User: What is the starting design, and how does it sit on its target?

Reply: It is a helical minibinder of 83 residues against the chemotaxis protein CheW from Cytophagales.

Target: METASVSGAYLTFLLGDEKFAVHVDNVQEVVELNQITKVPNTPDYMLGIINLRGRVLPLLDTRLKLGLPAGERTSKNRILILEIAEADEKTIQIGAIVDVAREVVEINMQQIQKPADIDSYRHSTPVTGIVNNQGDITMIIDINKVFSTADISIVNEF

Starting binder: SERRRRIMKRRKIVKFLKDFLERMEKDPEDLHERLVNSVVFMLIFLFGLDDEEAEKLREKYSKYSNEELEKVARELLEYMEKQ

The predicted pose of the binder on its target:
């Protein structure tokens, strides 16, 4: 599930003090954090399950999936409802907690720098581009490289 | 269809922008920049602006106060919602 060209509408958000962007086609909605039901014997990034208007969804910690420290929960936290690629052109929905959801912006291909150094050290890094706006760095991520169906396999057994 | 897909994408973006505008007093950091970004984004989305047109509008709206920008953003969002 590859977004069309790198130009387009992006939702920006924060993990800690670091700014990230994801193409809006990958985000179904942004919701407030609600009650989380823990699932035993899961990795730390699997925070549990949430109920979104009758739908039960796994909630994953985006910070931990990206190797960042988990933060405390605040009223600014949001859950991005994401569609993750599955086999046979199917998708599944997950919740991904972020520290702050920001605005939607237009990002043009000319603004995006390739992370050449990252490609040297990491074969499948989730960061696919960097926008540097006068020292204000935004990292563009491919959510299908951050999250996978393996991350939610234990919840899918129910 | 392409028309249904465009309508659904617009509705989704409207929800994202509503969430931003509702929370912005709780998140004052970089508020001016974020309001300018939002206004310029909506103008590009509604009117299909090219990079040169968008840059001119960014310069224009960067001179507005936060109160003026918020008013413009809410009016644009209302118009976008009715489309």
């Amino acid at each position: 599930m590859e977004t069309a060209s790198v130009s387009g509408a992006y939702l920006t958000f924060l993990l800690g003090d670091e700014k990230f962007a994801v193409h809006v086609d990958n985000v179904q909605e942004v919701v407030e954090l609600n009650q989380i039901t823990k699932v035993p014997n899961t990795p730390d990034y699997m925070l549990g399950i949430i109920n979104l208007r009758g739908r039960v969804l796994p909630l994953l910690d985006t910070r931990l999936k990206l190797g960042l420290p988990a933060g405390e929960r605040t009223s600014k936290n949001r859950i991005l409802i994401l569609e993750i690629a599955e086999a046979d052109e199917k998708t599944i929905q997950i919740g991904a907690i972020v520290d702050v959801a920001r605005e939607v912006v237009e990002i043009n291909m000319q603004q995006i720098q390739k992370p050449a150094d990252i490609d040297s050290y990491r074969h499948s890094t989730p960061v696919t581009g960097i926008v540097n706006n006068q020292g204000d760095i935004t990292m563009i991520i491919d959510i299908n490289k951050v999250f996978s169906t393996a991350d939610i396999s234990i919840v899918n057994e129910f | 269809s392409e028309r249904r897909r465009r309508i659904m994408k617009r509705r989704k973006i409207v929800k994202f922008l509503k969430d931003f505008l509702e929370r912005m007093e709780k998140d004052p950091e970089d508020l001016h920049e974020r309001l300018v970004n939002s206004v310029v984004f909506m103008l590009i989305f509604l009117f299909g602006l090219d990079d040169e047109e968008a840059e001119k509008l960014r310069e224009k709206y960067s001179k507005y106060s936060n109160e003026e920008l918020e008013k413009v953003a809410r009016e644009l969002l209302e118009y976008m919602e009715k489309q």

Its first two helices lie across the target's strands. The binder's Phe16 and Phe41 cover largely nonpolar patches that meet at target Val104, with polar contacts around them. Every structure and effect described here is computed by structure prediction, not measured.

User: Does the variant with F16Y and D19E bind more tightly than the parent sequence?

Reply: No, less tightly, by prediction. Binder Tyr16 gains a hydrogen bond to the backbone of target Val27 but stops packing against Gln28. Binder Glu19 retains the salt bridge to target Arg78. These small changes don't explain the decline, and neither swap is kept.

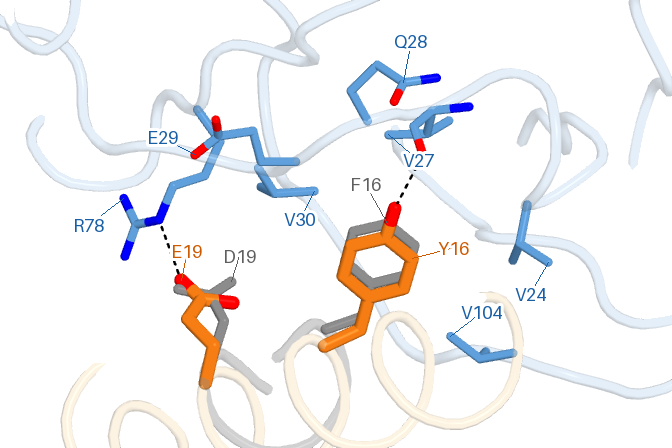
F16Y and D19E near target Val27, Gln28 and Arg78, with old side chains gray, new ones orange and target residues blue. Each close-up shows one of several predicted models, with close polar atoms joined by dashes; the discussion ignores those that don't recur across predictions.

User: Do D27E and D51P hurt or help?

Reply: They hurt predicted binding badly, leaving no reliable placement. In the parent sequence, loop residue Asp27 pairs with target Lys76, and Asp51 in the third helix hydrogen-bonds to target Asn108. Proline cannot make that side-chain bond, though either swap could be responsible.

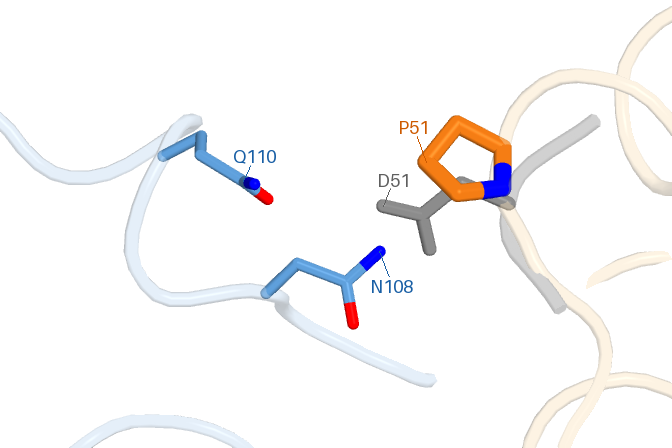
D51P overlaid on the parent's pose, near target Asn108 and Gln110.

User: Is binding impaired by L17K with D27L?

Reply: Yes, severely in the model, which finds no convincing pose. Binder Leu17 only grazes target Val104. Lysine may put a charge in nonpolar surroundings there, while leucine at 27 cannot form the salt bridge to target Lys76.

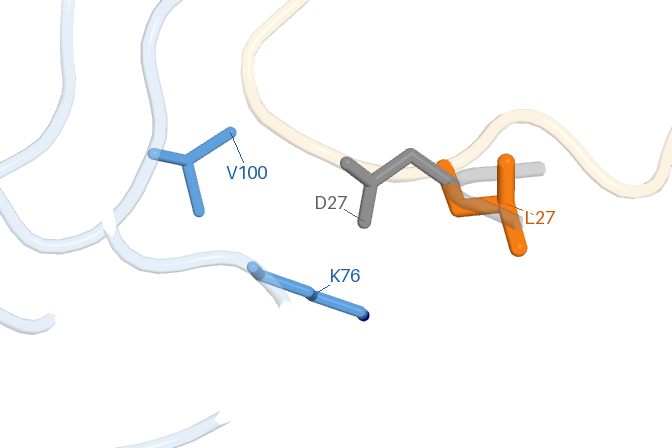
D27L overlaid on the parent's pose, near target Lys76 and Val100.

User: Does binding survive R23F and D27V intact?

Reply: No, it is predicted to weaken greatly, and the placement becomes uncertain. Binder Arg23 hydrogen-bonds to the backbone of target Ala101, which a phenylalanine side chain cannot do. Valine also removes the charge facing target Lys76, so the causes are entangled.

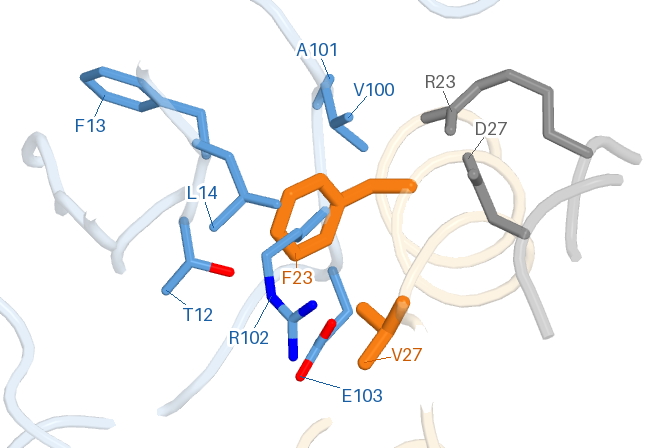
R23F and D27V overlaid on the parent's pose, near target Val100, Ala101 and Arg102.

User: What does S38I do to binding?

Reply: It sharply impairs predicted binding, with no dependable pose. Ser38, in the binder's second helix, just brushes target Glu103. A bulky, branched isoleucine may not fit there.

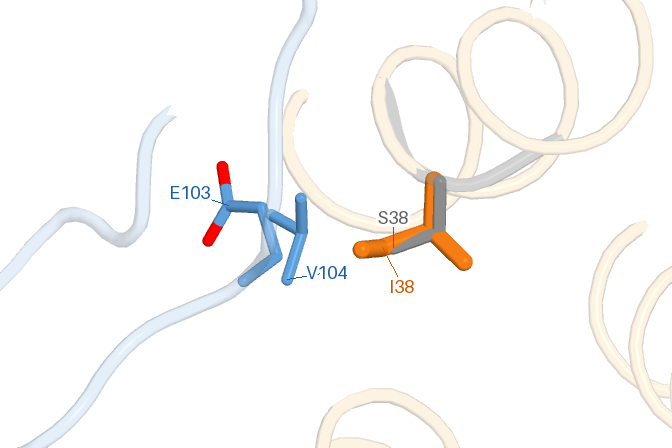
S38I overlaid on the parent's pose, near target Glu103 and Val104.

User: Assume F20D is introduced. Is binding predicted to drop?

Reply: No, it is predicted to rise. In the first helix, binder Asp20 rests against target Glu103 just as Phe20 does. An acid beside an acid is no obvious gain, so the contacts leave this unexplained. F20D joins the parent sequence.

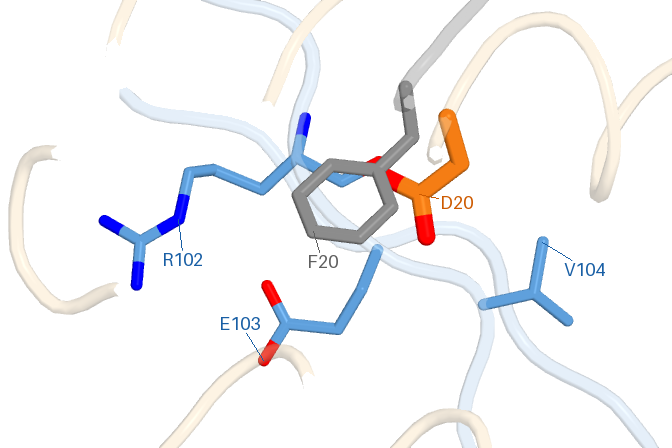
F20D near target Arg102, Glu103 and Val104.

User: Does adding D20E and D27S give tighter binding?

Reply: No, the prediction is much weaker binding, without a trustworthy pose. Glutamate lengthens the acid beside target Glu103, and serine gives up the salt bridge to target Lys76. Changes to binder Asp27 keep accompanying losses, but always alongside another swap.

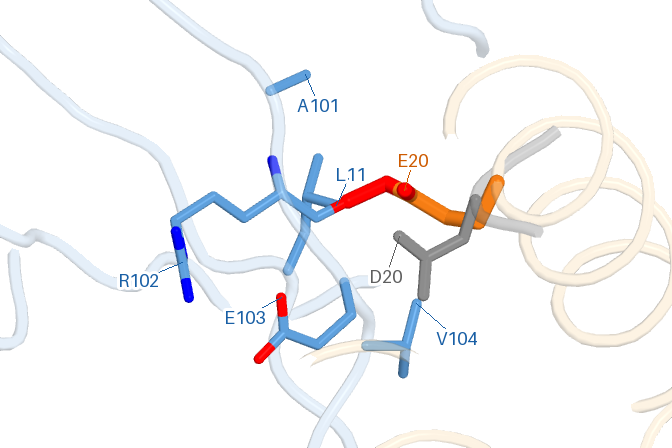
D20E near target Ala101, Arg102 and Glu103.

User: Do K9Q, F16Y and N37Y together hurt or help?

Reply: They are predicted to hurt greatly, and no clear pose emerges. In the parent sequence, Lys9 pairs with target Asp25, Phe16 covers a cluster of target valines, and Asn37 hydrogen-bonds to target Glu103. Lost charge or added bulk could each contribute.

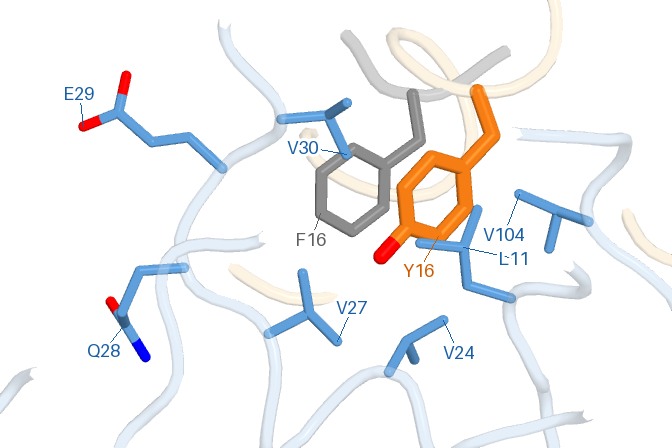
F16Y overlaid on the parent's pose, near target Val24, Val27, Val30 and Val104.

User: Is binding impaired by R23Q, F41I and D51F?

Reply: Yes, heavily in the prediction, with the pose unresolved. Binder Arg23 bonds to the target backbone at Ala101 and Arg102, Phe41 lies over target Ala9 and Val104 through Glu106, and Asp51 bonds to target Asn108. Isoleucine may cover less than the ring, but this round isolates nothing.

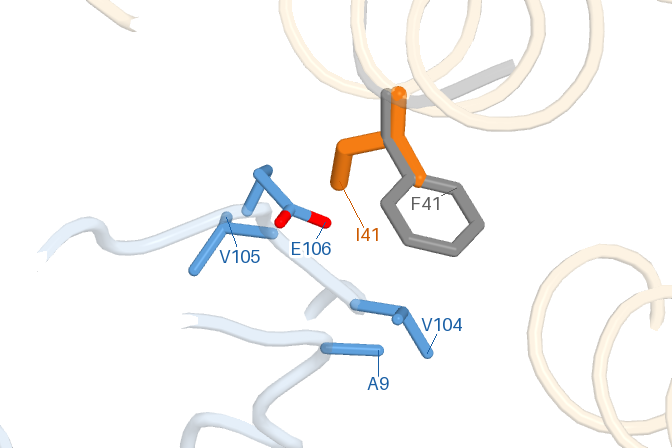
F41I overlaid on the parent's pose, near target Ala9, Val104, Val105 and Glu106.

User: Does binding survive K12R, D20W and R34K intact?

Reply: No, modelled binding weakens steeply and the placement is unreliable. Binder Lys12 bonds to the target backbone at Val24 and Val27, Asp20 touches target Glu103, and Arg34 lies along target Arg102 and Glu103. Two swaps conserve charge, so altered shape or the large tryptophan may be the problem.

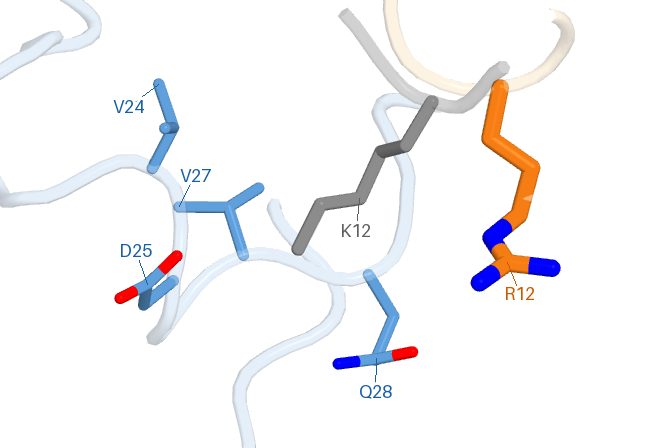
K12R overlaid on the parent's pose, near target Val24, Asp25, Val27 and Gln28.

User: What does D51F do alone?

Reply: It greatly impairs predicted binding, leaving no credible pose. Phenylalanine cannot reproduce binder Asp51's hydrogen bond to target Asn108, suggesting that this site favors a small polar group. This swap could also be enough to account for the loss with R23Q and F41I.

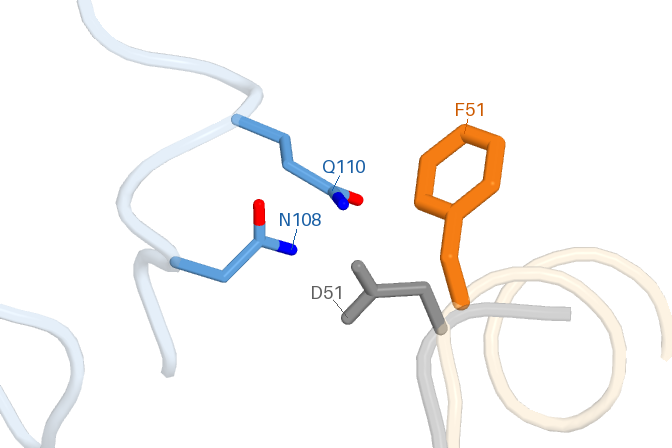
D51F overlaid on the parent's pose, near target Asn108 and Gln110.

User: With K9M and D51M, is binding predicted to drop?

Reply: Yes, steeply, and the binder's position is uncertain. Methionines replace the polar partners of target Asp25 and Asn108. That fits a need for polarity at binder position 51, although K9M may contribute.

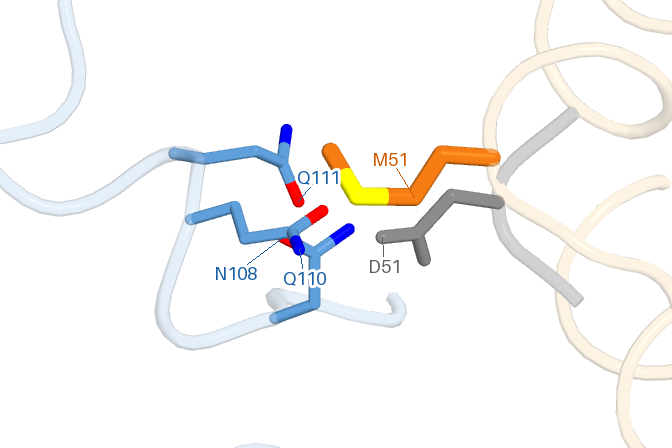
D51M overlaid on the parent's pose, near target Asn108, Gln110 and Gln111.

User: Does the E33L variant bind more tightly than the parent sequence?

Reply: No, far less tightly in the model, with no settled pose. Glu33, in the binder's second helix, forms a salt bridge with target Lys19 while sitting near target Glu103 and Asp136. Losing that bridge seems to outweigh any relief from repulsion.

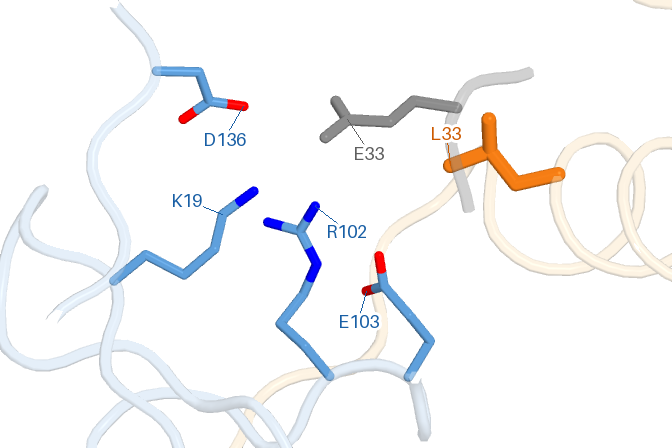
E33L overlaid on the parent's pose, near target Lys19, Glu103 and Asp136.

User: Do K18L and F41Y hurt or help?

Reply: They help predicted binding greatly. Binder position 18 has no consistent target contact before or after. Tyr41 keeps Phe41's packing against target Ala9 and Val104 but leaves Val105 and Glu106.

The pose also shifts. Binder Arg10 now lies against target Val24 and pairs with Asp25, and binder Lys9 meets target Gln28. Binder Lys12 loses its bonds to the target backbone, and Phe16 leaves target Val27. The gain may come from this reseating, though neither swap can be credited alone. Both join the parent sequence.

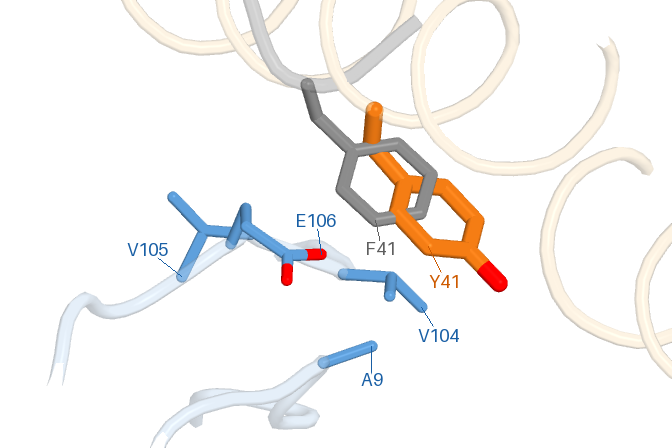
F41Y near target Ala9, Val104, Val105 and Glu106.

User: Is binding impaired by R10E and D30E?

Reply: No, predicted binding is about the same. Binder Glu10 still touches target Val24 but faces Asp25 with a like charge instead of a salt bridge. Binder Glu30 preserves the pairing with target Arg102. New bonds from binder Lys9 to the target backbone around Asp25 may compensate, although binder Arg34 and Asn37 lose some contact. The parent sequence stays.

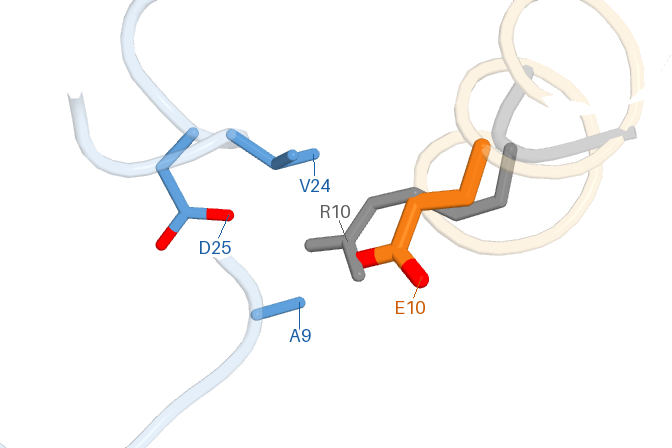
R10E near target Ala9, Val24 and Asp25.

User: Does binding survive L21M, M24E and E59K intact?

Reply: Yes, and it is predicted to improve. Binder position 24 trades packing against target Lys76 for a salt bridge with Arg78. Binder Met21 lightly contacts target Arg102 and Glu103, which Leu21 does not steadily reach, and position 59 has no lasting contact either way. Binder Arg34 gains a bond to the backbone of target Ala101. The new salt bridge is a plausible cause but is not isolated. All three swaps are kept.

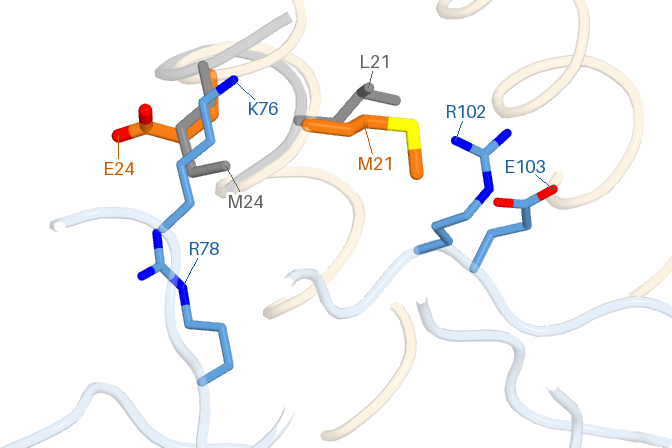
M24E and L21M near target Lys76, Arg78, Arg102 and Glu103.

User: Which design comes out best overall?

Reply: The one carrying K18L, F20D, L21M, M24E, F41Y and E59K. Its predicted binding is far better than the starting design's, and its interface is confidently modelled.

Final binder: SERRRRIMKRRKIVKFLLDDMEREEKDPEDLHERLVNSVVYMLIFLFGLDDEEAEKLRKKYSKYSNEELEKVARELLEYMEKQ

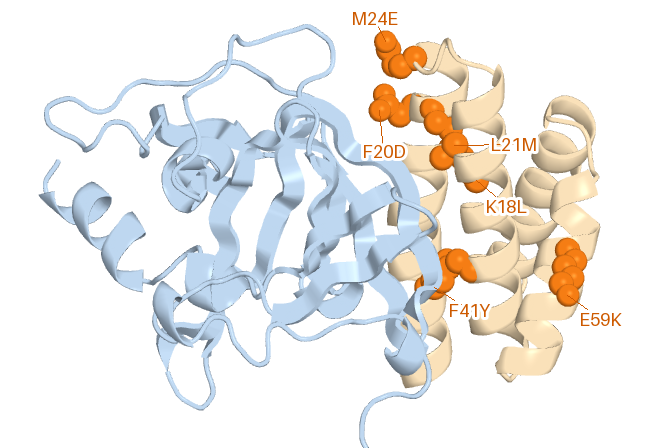
The final complex, with the target pale blue, the binder pale orange and side chains that differ from the start as orange spheres.

User: What does this target want from a binder?

Reply: The predictions favor a nonpolar center bordered by matched charges. In the final pose, binder Ile13, Val14, Phe16 and Leu17 cover target Val27, Val104, Val30 and Leu11, respectively, while the aromatic Tyr41 covers target Ala9 and Val104.

Around that center, they favor acids at binder positions 20 and 24 facing target Arg78, at 30 facing Arg102, and at 33 facing Lys19. Binder Arg34 and Asn37 supply polar partners for target Glu103, and binder Asp51 does so for target Asn108. Binder Arg10's pairing with target Asp25 appears dispensable.

The clearest things to avoid, each predicted to be costly alone, are leucine at binder position 33, isoleucine at 38 and phenylalanine at 51. Replacing binder Asp27 also looks risky in the earlier pose, though that evidence comes only from combined swaps.